# Editing a minibinder against a Streptomyces MaoC-like protein

The target is a MaoC-like domain-containing protein from Streptomyces.

Target sequence: MGAVKYWEDLAHAPVRRFGPVVFGSALLDQLLDLMGEKHPVHDSDDFARGTDRRRRIVPGGFIHSITSGWVVQHGSPAAVVGMRRLGWDFVRPLYPDTPFWFTTATDRAEEIDDRIGLVETTRRVFDENDRTYAIGRMSVVLLRHAAQRNAATGRVQ

Starting minibinder: MVTVAELEEVVEGESDELQDFVYLLISAENFDGELDRREVFNLARNHLGIEDEEDVEELLEAAIEVIERHADGSESLEEFKEQIRRVLE

Modelled complex:
Amino acid sequence: MGAVKYWEDLAHAPVRRFGPVVFGSALLDQLLDLMGEKHPVHDSDDFARGTDRRRRIVPGGFIHSITSGWVVQHGSPAAVVGMRRLGWDFVRPLYPDTPFWFTTATDRAEEIDDRIGLVETTRRVFDENDRTYAIGRMSVVLLRHAAQRNAATGRVQ
Amino acid sequence: MVTVAELEEVVEGESDELQDFVYLLISAENFDGELDRREVFNLARNHLGIEDEEDVEELLEAAIEVIERHADGSESLEEFKEQIRRVLE
Repeated sequence: MGAVKYWEDLAHAPVRRFGPVVFGSALLDQLLDLMGEKHPVHDSDDFARGTDRRRRIVPGGFIHSITSGWVVQHGSPAAVVGMRRLGWDFVRPLYPDTPFWFTTATDRAEEIDDRIGLVETTRRVFDENDRTYAIGRMSVVLLRHAAQRNAATGRVQ
Repeated sequence: MVTVAELEEVVEGESDELQDFVYLLISAENFDGELDRREVFNLARNHLGIEDEEDVEELLEAAIEVIERHADGSESLEEFKEQIRRVLE
């Protein structure tokens, strides 16, 4: 786990690439049970084989959570004040036990005041052939590094 | 709003690069309600590795052409096409 990233760090950061990530079938079972999300398309391979998808699929919300955890564990956590908006577009079904990768980058960055700033980021989830499965976008408020230094010295910048 | 099902049909048979670019565009439009030129070029660079502005413009033109072939009677696809055209202006 790397050092905490502030608004200034993410506003200027290059694209980051993560993976391979494998979302295992056993983990899917545990999460479906824990969350109470028992839709047959996610919970039953026999039911899913009766659809045009052929296998049960990973719920989209789990894709967001797993990629977020991956960034924290294999990259750096951000000094998040709060997420303002989250959106995902799922273009191909993701199956458990199949590796995937994702890129993340800041598309926009905006100062709000001397303590906080906004970033808008995009995650693209793809397979080993670089084919896109999902695209997530999020708007997040982060602490500014300058405000942390000024608060520690008793000054506001 | 353009659905994923509509776009799947629109880009079927096109190169992976064009398909992925169209998906990035609709994701941005759905999230922001509009397309911003700087953001579009950032998306192409950051997620598709396309840094040359002329190459991005060629993809934008290809996206317009593909959408136009499938826009028959769909107001949402016409609006999406118009948003893309404005990025080229």

All structures and binding effects described here come from computation rather than measurement.

## Round 1: E39F

Glu39, on the binder's third helix, forms a salt bridge with the target's Arg137, though it also lies against Asp107 and near Glu120, both acidic. The predicted binding outlook for E39F is negative.

The new ring rests against Asp107 and Arg137. It removes the like-charge pairings but also the salt bridge, and a large aromatic group is probably a poor exchange in such a charged patch. Glu39 stays.

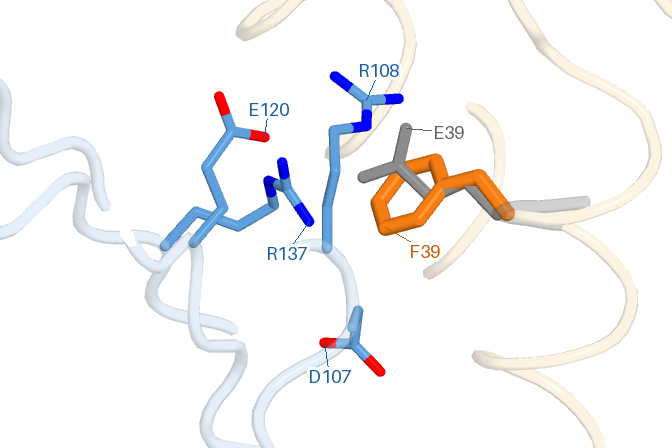
E39F beside the target's Asp107, Arg108, Glu120 and Arg137, with the old side chain gray, the new one orange and target residues blue. Only one of the repeated predictions is pictured each time, with dashes for its possible hydrogen bonds; the text follows the consensus of the predictions, so the two can differ.

## Round 2: Y23A

Tyr23, on the second helix, leans on Val91 in a target loop. Following Y23A, the modelled complex is about as stable as before.

Alanine only grazes the target's Ile135, and the binder's Val4 also loses touch with Val91. This hydrophobic contact seems to contribute little, but removing it gains nothing, so the tyrosine remains.

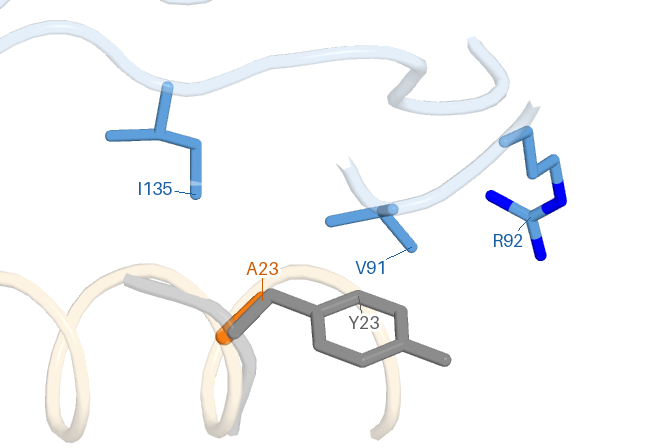
Y23A with the target's Val91, Arg92 and Ile135.

## Round 3: S27Q + N30R + D32Y

All three positions lie on the second helix. Ser27 hydrogen-bonds to the target's Asp89 and touches Ile135, Asn30 brushes Arg85 and Asp89, and Asp32 forms salt bridges with Arg108 and Arg137 while sitting near Glu120. What S27Q + N30R + D32Y produces is much weaker predicted binding.

Gln27 hydrogen-bonds to the target's Gly87 backbone, Arg30 pairs with Asp89, and Tyr32 lies against Glu120 and Arg137. Position 32 loses its salt bridges, however, and the binder's Phe31 slips off Gly87. Three larger side chains may crowd the helix against the target's strands, though no single edit can be blamed. None is kept.

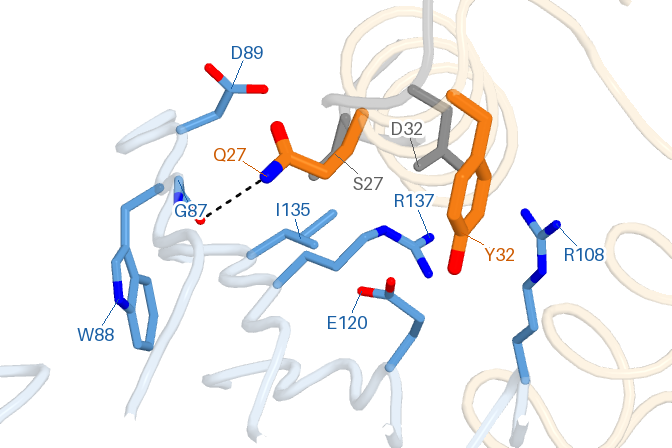
S27Q and D32Y among the target's Gly87, Asp89, Arg108, Glu120, Ile135 and Arg137.

## Round 4: N46F

Asn46, on the third helix, rests against the target's Val15 and Ala105. Once N46F is made, the predicted interaction is undermined.

Phenylalanine touches the same residues, so the contacts do not explain the loss. Nonpolar neighbours alone do not guarantee that a ring will help, and Asn46 stays.

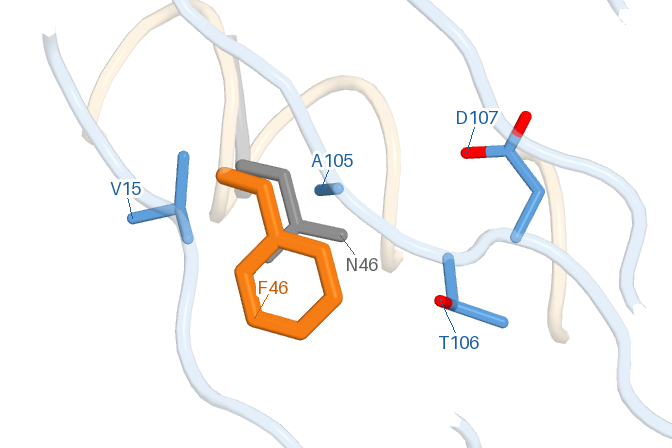
N46F near the target's Val15, Ala105, Thr106 and Asp107.

## Round 5: L48F

Leu48, also on the third helix, only just reaches the target's Arg124. L48F, applied to this binder, yields a tighter binder in the prediction.

The ring settles against Arg124, plausibly because an aromatic face suits arginine's flat, charged end. Elsewhere, the binder's Asp16 and Asp20 gain salt bridges to the target's Arg131 and Arg92, respectively. The binder gives up Asp32's bridge to Arg108, Phe31's contact with Ser139 and Asn42's hydrogen bond to the Asp107 backbone, so the gain may reflect a broader resettling. This becomes the best design so far.

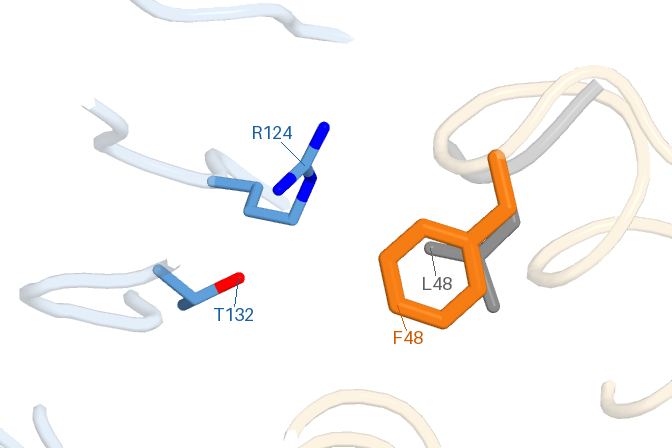
L48F with the target's Arg124 and Thr132.

## Round 6: Y23R

In the design carrying Phe48, Tyr23 still lies against the target's Val91. For Y23R, the computed binding outlook is strongly negative.

Arginine keeps that contact but brings a positive charge close to the target's Arg92. The binder's Gln19 loses its hydrogen bond to Arg92, and Val4 loses Val91. Since alanine was tolerated here, the new charge is a likelier culprit than the missing ring. The edit is dropped.

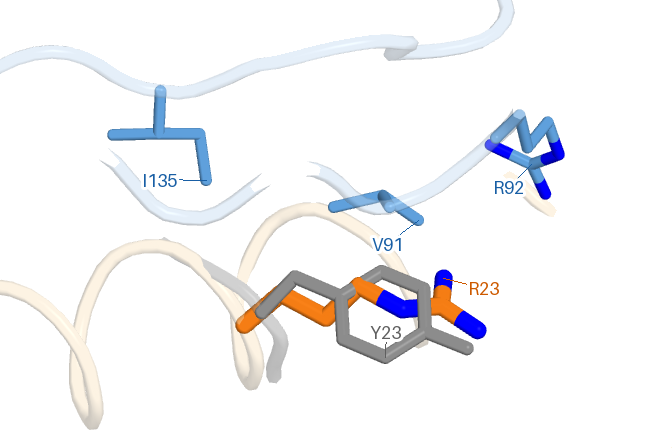
Y23R beside the target's Val91, Arg92 and Ile135.

## Round 7: H47N

His47, on the third helix, nestles among the target's strand residues Thr103, Thr104, Thr122 and Arg124. It hydrogen-bonds to Thr103 and, through its backbone, to Arg124. Following H47N, the predicted complex is far less stable.

Asparagine still touches and hydrogen-bonds to Arg124 but loses the threonines. New hydrogen bonds from the binder's Asn42 and Asn46 to the target's Asp107 do not compensate. Histidine appears to supply both the shape and the polar reach this site needs, and it stays.

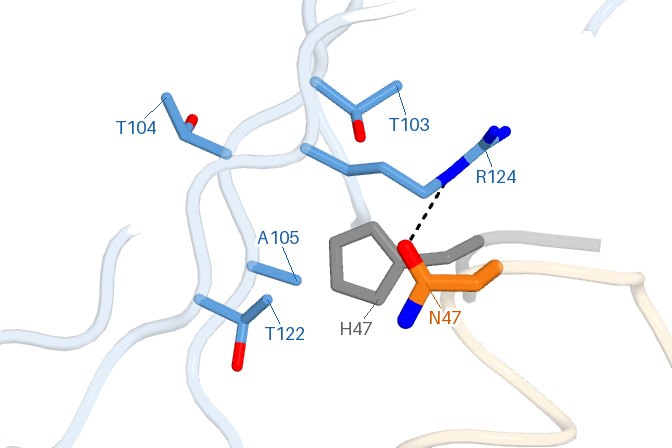
H47N against the target's Thr103, Thr104, Ala105, Thr122 and Arg124.

## Round 8: D16N + A28L + L43F

On the second helix, Asp16 forms a salt bridge with the target's Arg131, and Ala28 skims Arg137. On the third, Leu43 sits against Thr122. What D16N + A28L + L43F produces in the model is weaker binding.

Asn16 still touches Arg131 but cannot pair with its charge. Leu28 meets Arg137, while Phe43 spreads across Asp107, Thr122 and Arg137. The lost salt bridge or crowding around Arg137 could be responsible; this combination cannot separate them. All three edits are discarded.

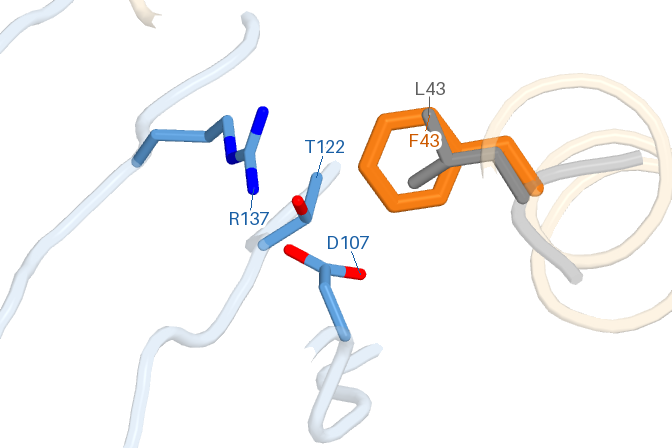
L43F with the target's Asp107, Thr122 and Arg137.

## Round 9: F31Y

Phe31, on the second helix, lies across the target's Arg85, Leu86, Gly87, Arg137 and Met138, with its backbone hydrogen-bonded to Arg85. Once F31Y is made, the predicted interaction is essentially preserved.

Tyrosine keeps most of this packing, loses Leu86 and hydrogen-bonds to the side chain and backbone of the target's Ser139. The binder's Asp32 also regains Arg108. The new bonds may merely repay the cost of taking a hydroxyl out of water. Phe31 remains.

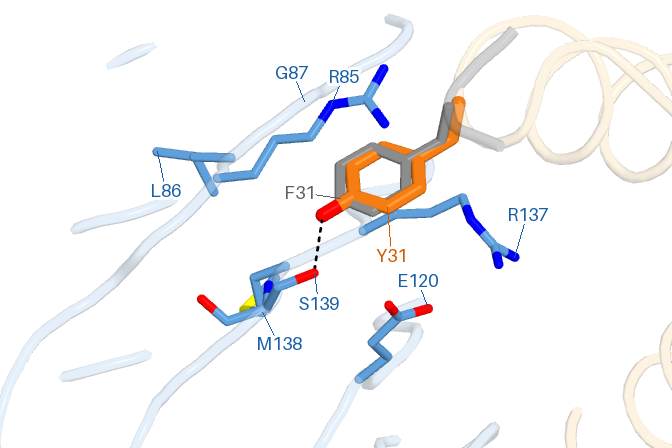
F31Y among the target's Arg85, Leu86, Gly87, Arg137, Met138 and Ser139.

## Round 10: F48D

Phe48 holds its ring against the target's Arg124. F48D, applied to the best design so far, is predicted to yield a far looser binder.

The variant cannot be placed reliably on the target, so there are no new contacts to interpret. An acid might seem a natural partner for arginine, but this position probably depends on a broad nonpolar surface, which may also support the binder's own fold. Phe48 stays.

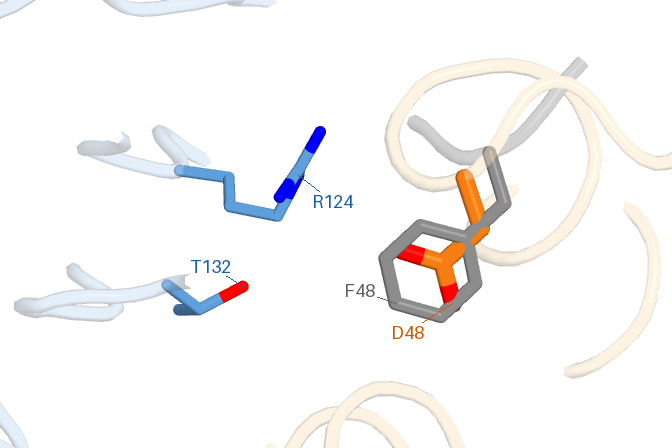
F48D laid onto the earlier design's pose, with the target's Arg124 and Thr132.

## Round 11: V4F + L43A + F48M

Val4, on the first helix, touches the target's Val91, while Leu43 and Phe48 meet Thr122 and Arg124, respectively. The modelled binding outlook for V4F + L43A + F48M is strongly negative.

Phe4 still reaches Val91, but neither Ala43 nor Met48 keeps a lasting hold on the target. Loss of packing along the third helix is a reasonable explanation, although each edit's share is unknown. The set is rejected.

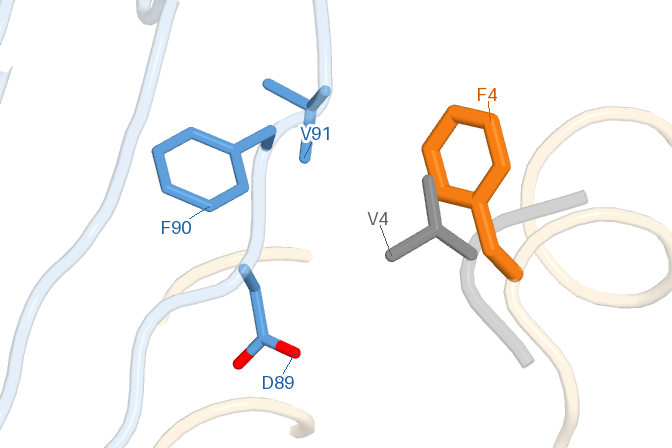
V4F near the target's Asp89, Phe90 and Val91.

## Round 12: D32G

Asp32 now pairs with the target's Arg137 while lying close to Glu120. Following D32G, the computed complex is about equally stable.

Glycine makes no persistent contact. Attraction and repulsion disappear together and may roughly cancel, which also suggests that Asp32's salt bridges alone do not explain round 3. The edit is not carried forward.

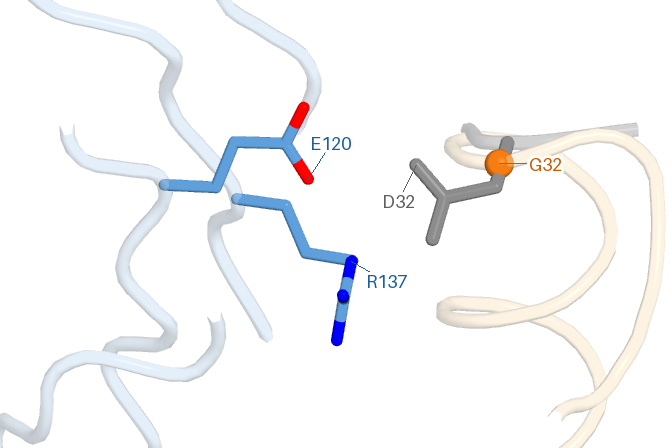
D32G beside the target's Glu120 and Arg137.

## Round 13: I26M

Ile26, on the second helix, has no consistent contact with the target. What I26M produces is tighter predicted binding.

Methionine reaches the target's Asp89. Its longer, flexible side chain probably spans a gap that branched isoleucine cannot, adding contact with no other evident change at the interface. Met26 joins Phe48 in the best design so far.

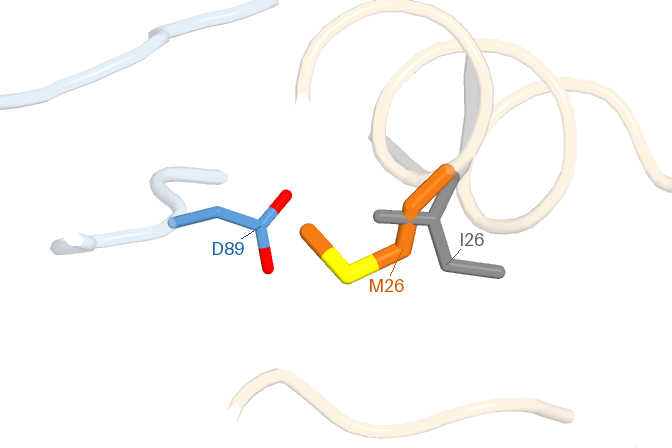
I26M with the target's Asp89.

## Round 14: N30F

Asn30, a helical turn further along, brushes the target's Arg85. Once N30F is made, the modelled interaction is weakened.

The ring only skirts Arg85 and Asp89. It may be left exposed between charged residues, with too little packing to justify its bulk. Asn30 stays.

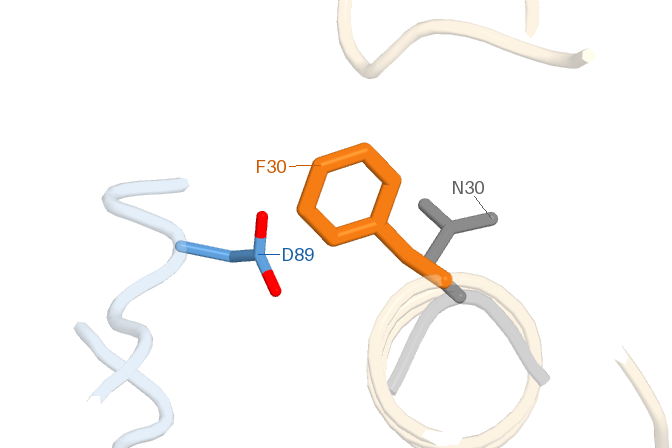
N30F near the target's Asp89.

## Round 15: D20G + F31W + E39V

Asp20, on the second helix, forms a salt bridge with the target's Arg92 and hydrogen-bonds to Thr132. Phe31 spans the strands carrying Arg85 and Met138, while Glu39 now hardly reaches Asp107. D20G + F31W + E39V, applied together, yields a binder predicted to hold the target more tightly.

Trp31 retains most of the ring packing and the backbone bond to Arg85, and adds a hydrogen bond to the target's Glu120. Val39 meets Arg108, which also forms salt bridges with the binder's Asp32 and Asp36. Against this, Gly20 gives up its predecessor's polar bonds, the binder's Ser27 loses Asp89 and Ile135, and Asp32 loses Arg137.

Unlike in round 1, Glu39 has no salt bridge left to lose, and its replacement is compact. The indole's new bond may also help, but no edit can be credited separately. All three are kept.

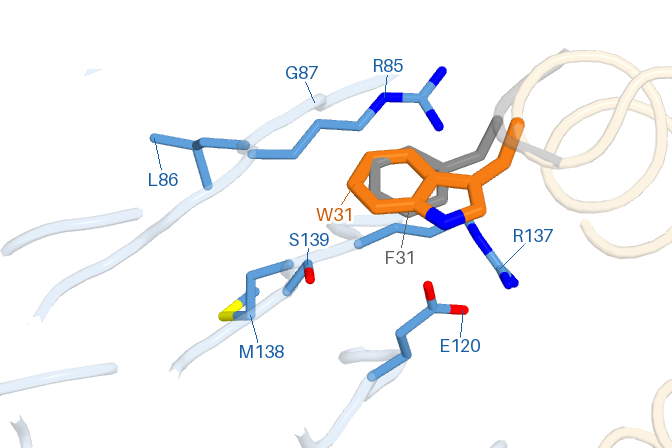
F31W among the target's Arg85, Leu86, Glu120, Arg137, Met138 and Ser139.

## What this target wants

The best design overall carries D20G + I26M + F31W + E39V + L48F and is predicted to bind far better than the starting one.

Final minibinder: MVTVAELEEVVEGESDELQGFVYLLMSAENWDGELDRRVVFNLARNHFGIEDEEDVEELLEAAIEVIERHADGSESLEEFKEQIRRVLE

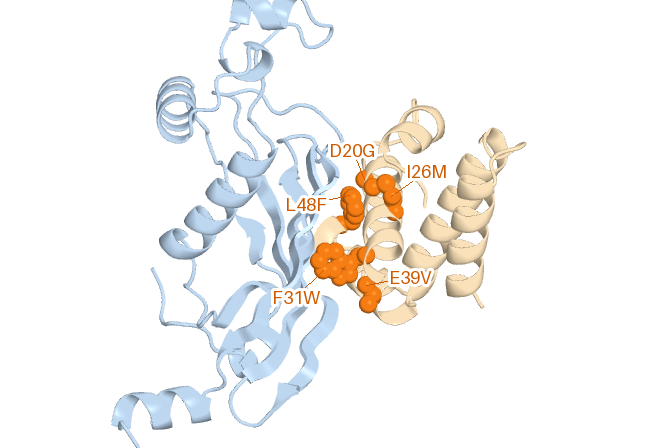
The final complex, with the target pale blue, the binder pale orange and side chains that differ from the start as orange spheres.

The predictions favor a binder that lays its second and third helices across the target's strands. The clearest preferences are histidine at 47, reaching the target's Thr103, Thr122 and Arg124, and phenylalanine at 48, against Arg124. Methionine at 26 helps by reaching Asp89. Position 31 accommodates an aromatic ring between the target's Arg85 and Met138, with tryptophan supported only in combination.

Leu43 against the target's Thr122, Asp16 beside Arg131 and Val39 against Arg108 are sensible to retain, though their individual value is untested. The binder's Tyr23 and Asp32 can each be trimmed at little predicted cost.

The predictions argue against arginine at 23 near the target's Arg92, asparagine at 47, aspartate at 48, and phenylalanine at 30, 39 or 46. Against this target, added bulk seems to pay only where it finds a surface that fits.